# Nanobody mutants against a Paenibacillaceae glycosyltransferase

Target glycosyltransferase: MVPYMGWVLLSYGLAAALVHFLHGIYLRRKSTIKTMHYILVTSNHESQMEWYLRALSWYARLRGLPLRVTVLDEASEDDTLAIMQKLQAQGDMELTIIGLAAVREEDVEAQAAKTAGDAPVCIDLRIPQEAGKIPYVHV

Starting nanobody, numbered sequentially: QVQLVESGGGLVQAGDSLRLSCAASGRTDDLFYLGWFRQAPGKERERVASIITFNGHTDYADSVKGRFTISRDNAKRTLYLQMNTLKPEDTAVYYCAALDYNLRLYWGQGTQVTVSS

The two are predicted to dock like this:
Amino acid sequence: MVPYMGWVLLSYGLAAALVHFLHGIYLRRKSTIKTMHYILVTSNHESQMEWYLRALSWYARLRGLPLRVTVLDEASEDDTLAIMQKLQAQGDMELTIIGLAAVREEDVEAQAAKTAGDAPVCIDLRIPQEAGKIPYVHV
Amino acid sequence: QVQLVESGGGLVQAGDSLRLSCAASGRTDDLFYLGWFRQAPGKERERVASIITFNGHTDYADSVKGRFTISRDNAKRTLYLQMNTLKPEDTAVYYCAALDYNLRLYWGQGTQVTVSS
């Protein structure tokens, strides 16, 4: 009889987890099953860029949707590009980086073949208020 | 597809002004980036000016700030580069470029700008 309270608590916890899981499935079924596609325009955002990309990744994971992020870098002089390349190498998201200072046609063409789909959400991060369009980001 | 055609290049004296035009044809509604690039002999292609179509925000290379102005006319599907106070260092082939939402990059043929001292 001593473990009875432990069993009750475990049963209640499993029921709550199941309800949460089923609720997540329900929300996913109501969503259009489409890739979330974001286009970000950036210049010199080394202190914020990792957070912005992780926030998008976290949001997509909670929604159960595939995520594609395209970042257009307008000649950043700080570590923004290096941060994005590190995140790209981790493979946690489909991240495409376009550096307009030295654009190579072949690199963009190969990426274009992979990105055909629905219209993207476009955010110009050079305008500080635009960052609020990223889930979990407050400006 | 999108086709870009530059015009307005030529030979001018230092201190003169020129206006470059880039006429876009085809499916121009899907373009989100428009820009001017230039390439001087023996140098790599560099960005001169750009405009983002969804918000109209412009950006310029430091070497041309205050002298060059990028603009566009949506009705005519034309991108402009107003080049004032030209210097011999501005001598290059100028290219119009566009990037669509499917990440396809389009280039024009280029127009020669030569600034004599």

All structures and binding outcomes here were computed, not measured.

## 1. F54W

Binder F54, in CDR2, lay against target C122, I123 and D124. Carrying F54W, the binder was predicted to attach about as firmly, so the starting design remained the incumbent. Tryptophan kept those contacts and added a hydrogen bond to target E130, suggesting room for a larger ring but little reward for it.

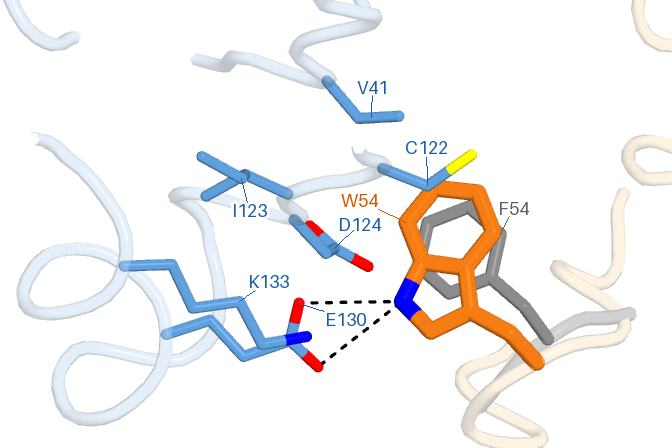
F54W near target C122, I123, D124 and E130, with the old side chain gray, the new one orange and target residues blue. These views use one predicted model apiece and draw its polar contacts as dashes; only those that persist from model to model count as bonds in the text.

## 2. L103F

Binder L103, in CDR3, touched target strand residue T70. Predicted binding with L103F worsened, and leucine stayed. No reliable pose emerged, but a rigid ring may have fitted less well than leucine's branched chain.

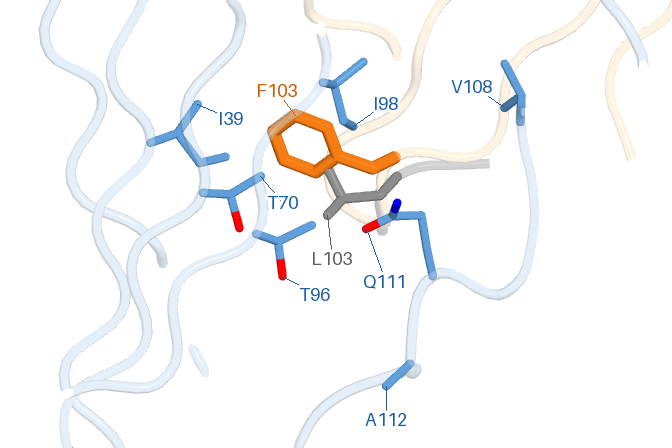
L103F near target T70, T96 and I98.

## 3. Y33S and L105A

Binder Y33, in CDR1, met target L100, while CDR3's L105 met target V103 and V108. With Y33S and L105A, the binder was expected to bind far less readily, and both were dropped. The complex could not be placed with confidence. Both mutations removed hydrophobic surface, though their separate costs were unknown.

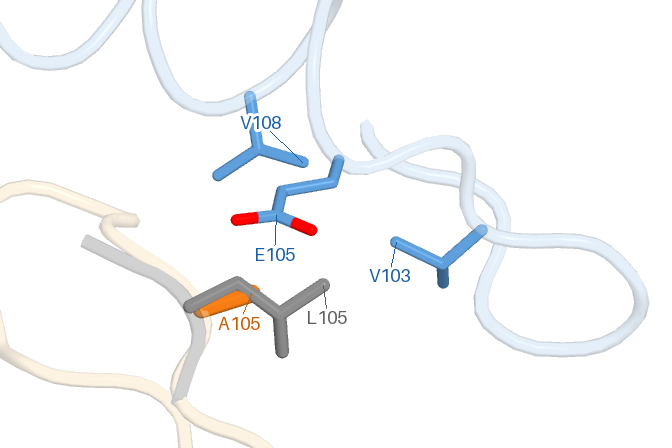
L105A, laid onto the earlier design's pose, near target V103, E105 and V108.

## 4. F32I and Y33W

In CDR1, binder F32 contacted target I39 and L72, and binder Y33 contacted target L100. Under F32I and Y33W, modelled binding was better, and this mutant became the incumbent.

Both new residues kept the old partners. Binder W107 gained contact and a hydrogen bond with target E105, and binder Y101 traded target C122 for A119. The reshaped hydrophobic pair may have seated the nanobody better, but neither mutation could be credited alone.

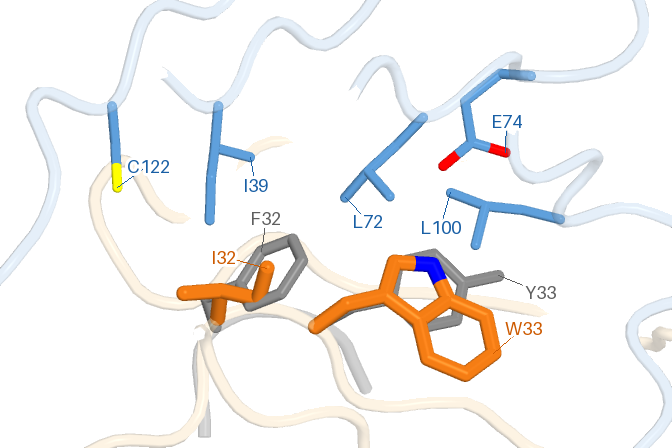
F32I and Y33W near target I39, L72 and L100.

## 5. H57R

Binder H57, in CDR2, hydrogen-bonded to target R126 and touched both it and I127. Carrying H57R, the binder was predicted to attach more firmly, making this the incumbent.

Arginine lay against target R126 despite their like charges. Binder D59 gained a salt bridge to R126 and binder F54 reached target V41, although binder S50 lost its hydrogen bond to target E74. The neighboring aspartate plausibly offset the repulsion, so the benefit may have been indirect.

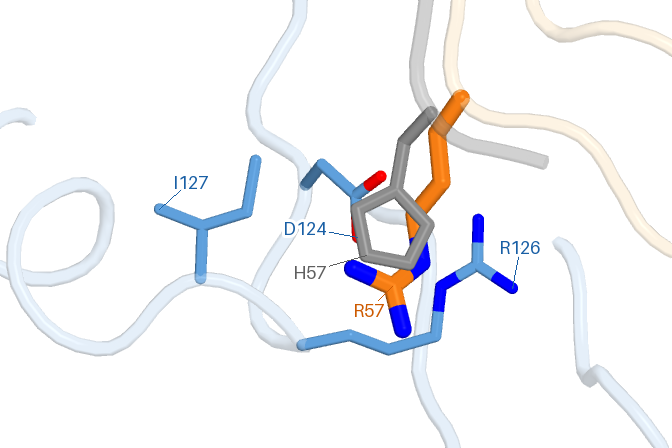
H57R near target D124, R126 and I127.

## 6. I52V

Binder I52, in CDR2, only grazed target V41, L100 and R126. Computed binding with I52V worsened, and the mutation was discarded. Valine contacted only V41. Binder W33 and S50 gained hydrogen bonds to target E74, but the D59 salt bridge disappeared. A shorter side chain probably left this hydrophobic space underfilled.

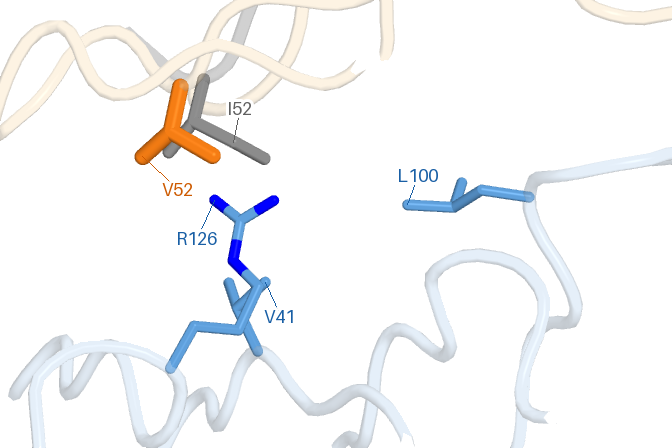
I52V near target V41, L100 and R126.

## 7. L103Y

In the incumbent, binder L103 rested on target strand residues T70, T96 and I98. Given L103Y, the binder was expected to bind far less readily, so leucine stayed.

Tyrosine kept those partners, reached target Q111 and hydrogen-bonded to target R68 and T70. However, binder R57 and D59 lost target R126, and binder N102 lost target A116. Accommodating the ring may have shifted the binder at a cost the new bonds could not repay.

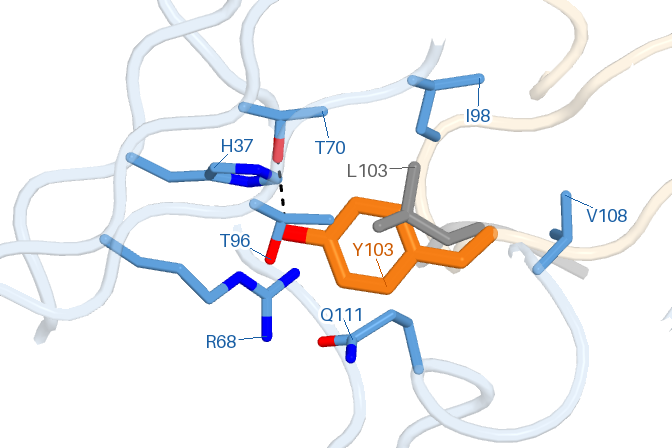
L103Y near target R68, T70, T96, I98 and Q111.

## 8. L103W

Tryptophan replaced the same binder leucine beside target T70, T96 and I98. Under L103W, predicted binding was far worse, and the incumbent stood. No trustworthy pose was found. Together with phenylalanine and tyrosine, this suggested a site poorly shaped for aromatic rings.

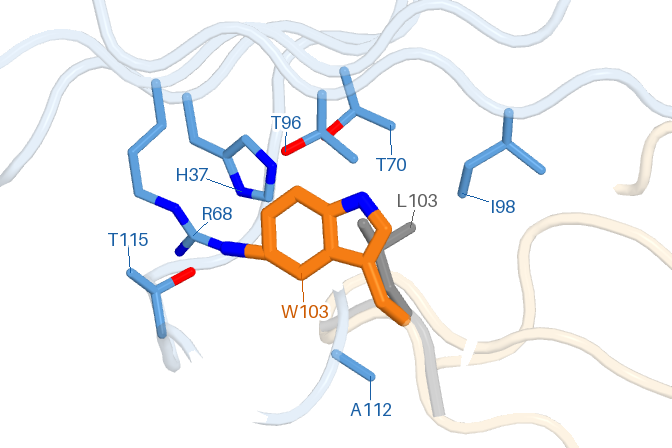
L103W near target T70, T96 and I98.

## 9. Y101G and L103Y

Binder Y101, in CDR3, covered target H37 and the loop residues D118, A119 and P120, while binder L103 met target T70, T96 and I98. Carrying Y101G and L103Y, the binder was predicted to attach far less firmly, and neither was kept.

Glycine made no stable contact. Y103 hydrogen-bonded to target H37 and T70 and reached I39 and A112, but binder contacts with target R126 and A116 were again lost. Removing one ring did not rescue the other. Because L103Y alone had fared badly, glycine's own cost remained unclear.

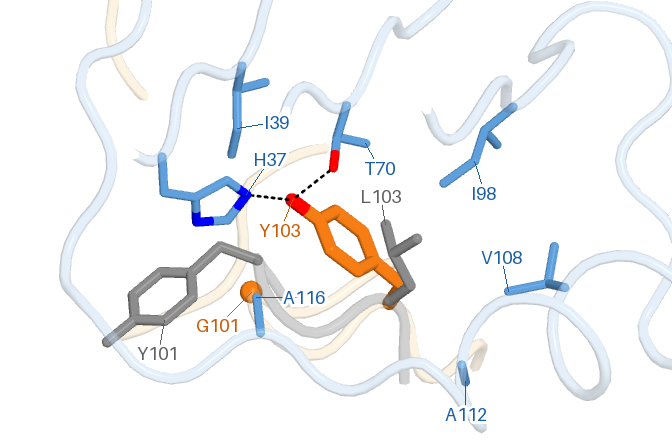
Y101G and L103Y near target H37, I39, T70, I98 and A112.

## 10. N102K

Binder N102, in CDR3, touched target A116 and hydrogen-bonded to the backbone of G117. Modelled binding with N102K worsened, so asparagine was retained. Lysine touched target T115 instead, and binder Y101 lost target H37. The short amide probably suited the loop backbone better than a long, charged chain.

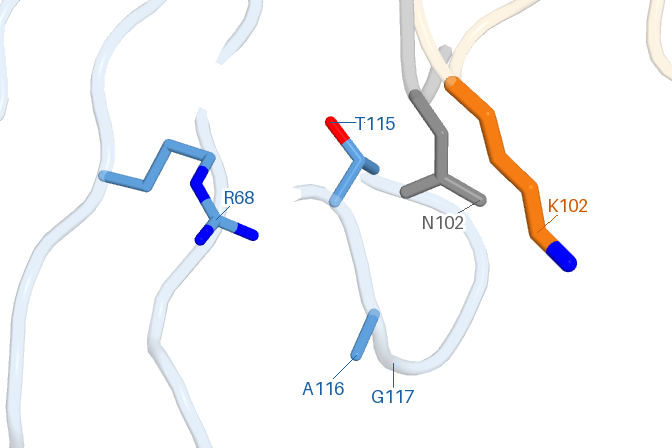
N102K near target T115, A116 and G117.

## 11. F54I

Binder F54 now sat against target V41, C122 and I123. With F54I, the binder was expected to bind far less readily, and the incumbent stood. Isoleucine retained only C122. Despite new hydrogen bonds elsewhere, binder Y101 lost target H37 and D118, and binder L103 lost target T96. A compact branched chain apparently could not replace the ring's broad face.

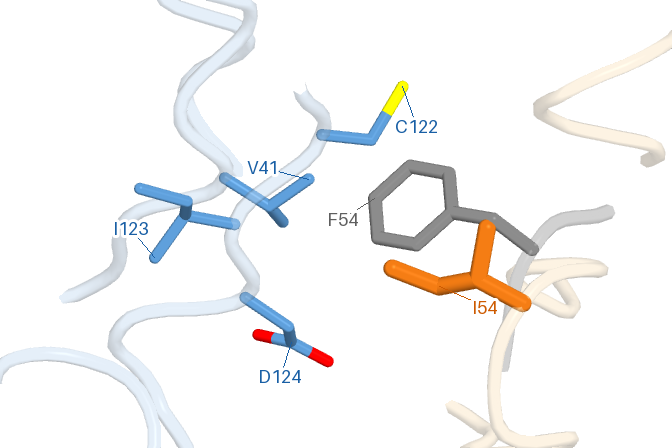
F54I near target V41, C122 and I123.

## 12. F54M

Methionine took the place of binder F54 against target V41, C122 and I123. Under F54M, computed binding was far worse, and the mutant was rejected. Methionine touched target C122, I123 and D124 but missed V41, while the D59 salt bridge and two of binder Y101's contacts disappeared. Hydrophobicity alone seemed insufficient here.

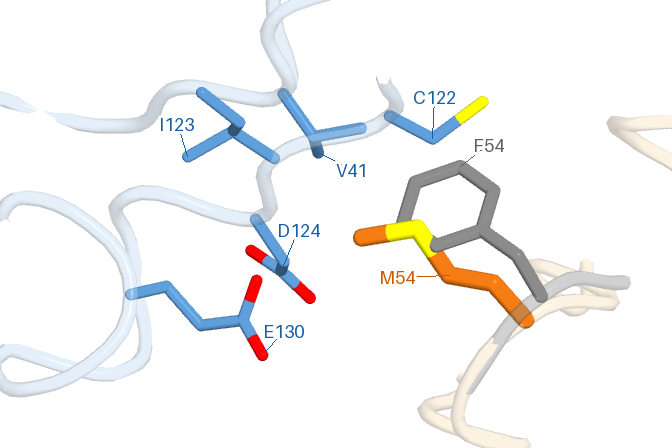
F54M near target V41, C122, I123 and D124.

## 13. F54K

Lysine was substituted for binder F54, the partner of target V41, C122 and I123. Carrying F54K, the binder was predicted to attach far less firmly, so phenylalanine stayed. The modelled pose was unreliable. Losing the ring and putting a charge on a largely nonpolar patch could both have contributed.

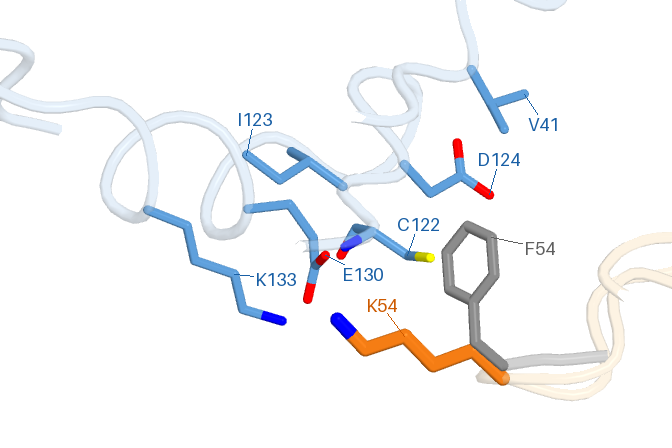
F54K, laid onto the earlier design's pose, near target V41, C122 and I123.

## 14. I52F

Binder I52 still made only glancing contact with target V41, L100 and R126. Predicted binding with I52F improved, giving a new incumbent. Phenylalanine settled against V41 and L100, although binder F54 lost target I123. The ring likely filled space that isoleucine and valine had left open.

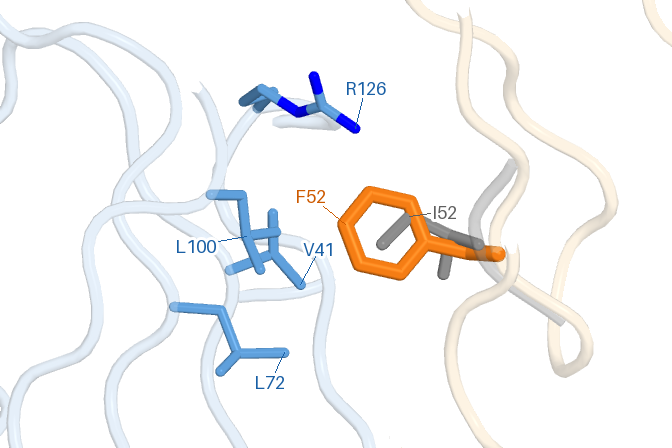
I52F near target V41, L72 and L100.

## 15. F52Y

Binder F52 bridged target V41 and L100. Given F52Y, the binder was expected to bind about as before, and the incumbent remained. Tyrosine kept both contacts and hydrogen-bonded to target E74, while binder R104 bonded to the backbone of target A113. The ring seemed to matter most, with the hydroxyl's bond perhaps only repaying the cost of shedding water.

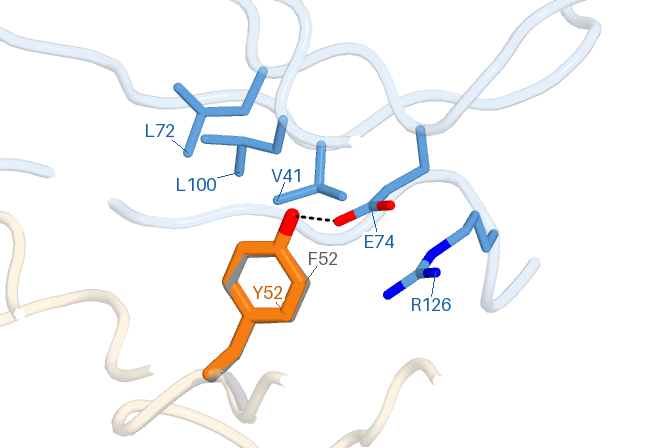
F52Y near target V41, E74 and L100.

## 16. F54Y and L103Y

Binder F54 contacted target V41 and C122, and binder L103 contacted target T70, T96 and I98. Under F54Y and L103Y, modelled binding was far worse, and both were discarded.

Y54 hydrogen-bonded to target E130, K133 and the C122 backbone but lost V41. Y103 kept only target T70, and binder N102 lost target A116 and G117. L103Y's earlier showing could account for the decline, leaving F54Y's effect unresolved.

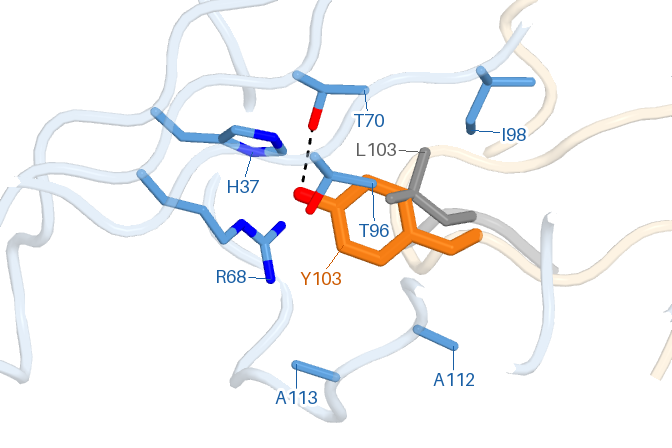
L103Y near target T70, T96 and I98.

## What this target wants from a binder

The best design carried F32I, Y33W, I52F and H57R. Its predicted binding was far better than the starting design's, with moderate confidence in the interface.

Final nanobody: QVQLVESGGGLVQAGDSLRLSCAASGRTDDLIWLGWFRQAPGKERERVASIFTFNGRTDYADSVKGRFTISRDNAKRTLYLQMNTLKPEDTAVYYCAALDYNLRLYWGQGTQVTVSS

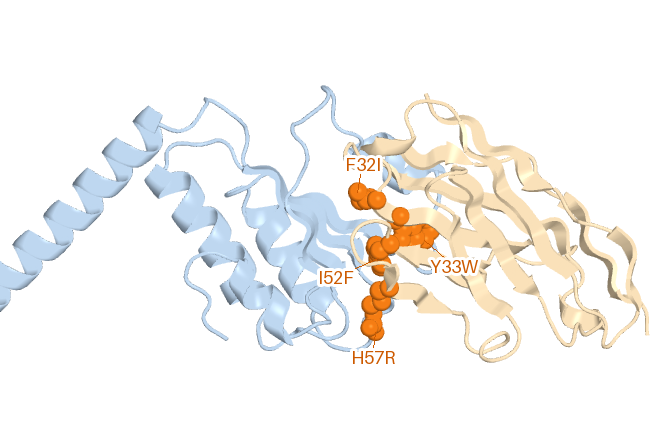
The final complex, with the target pale blue, the binder pale orange and side chains differing from the start as orange spheres.

The predictions favored aromatic rings at binder positions 52 and 54: phenylalanine or tyrosine against target V41 and L100, and phenylalanine or tryptophan beside target C122. In CDR1, they favored I32 and W33 as a pair, covering target I39, L100 and V103. Binder R57 was preferred beside target R126, with binder D59 supplying a salt bridge.

In CDR3, the models favored leucine at 103 against target T70, T96 and I98, and asparagine at 102 along the target's A116–G117 loop. Binder Y101 covered target H37 and D118–P120, while binder L105 and W107 met the target helix at E105, though none of these three was tested alone.

The predictions argued against rings at binder position 103, nonaromatic residues at 54, valine at 52, lysine at 102, and shrinking 33 and 105 together. Well-fitted hydrophobic side chains appeared to count for more than extra hydrogen bonds.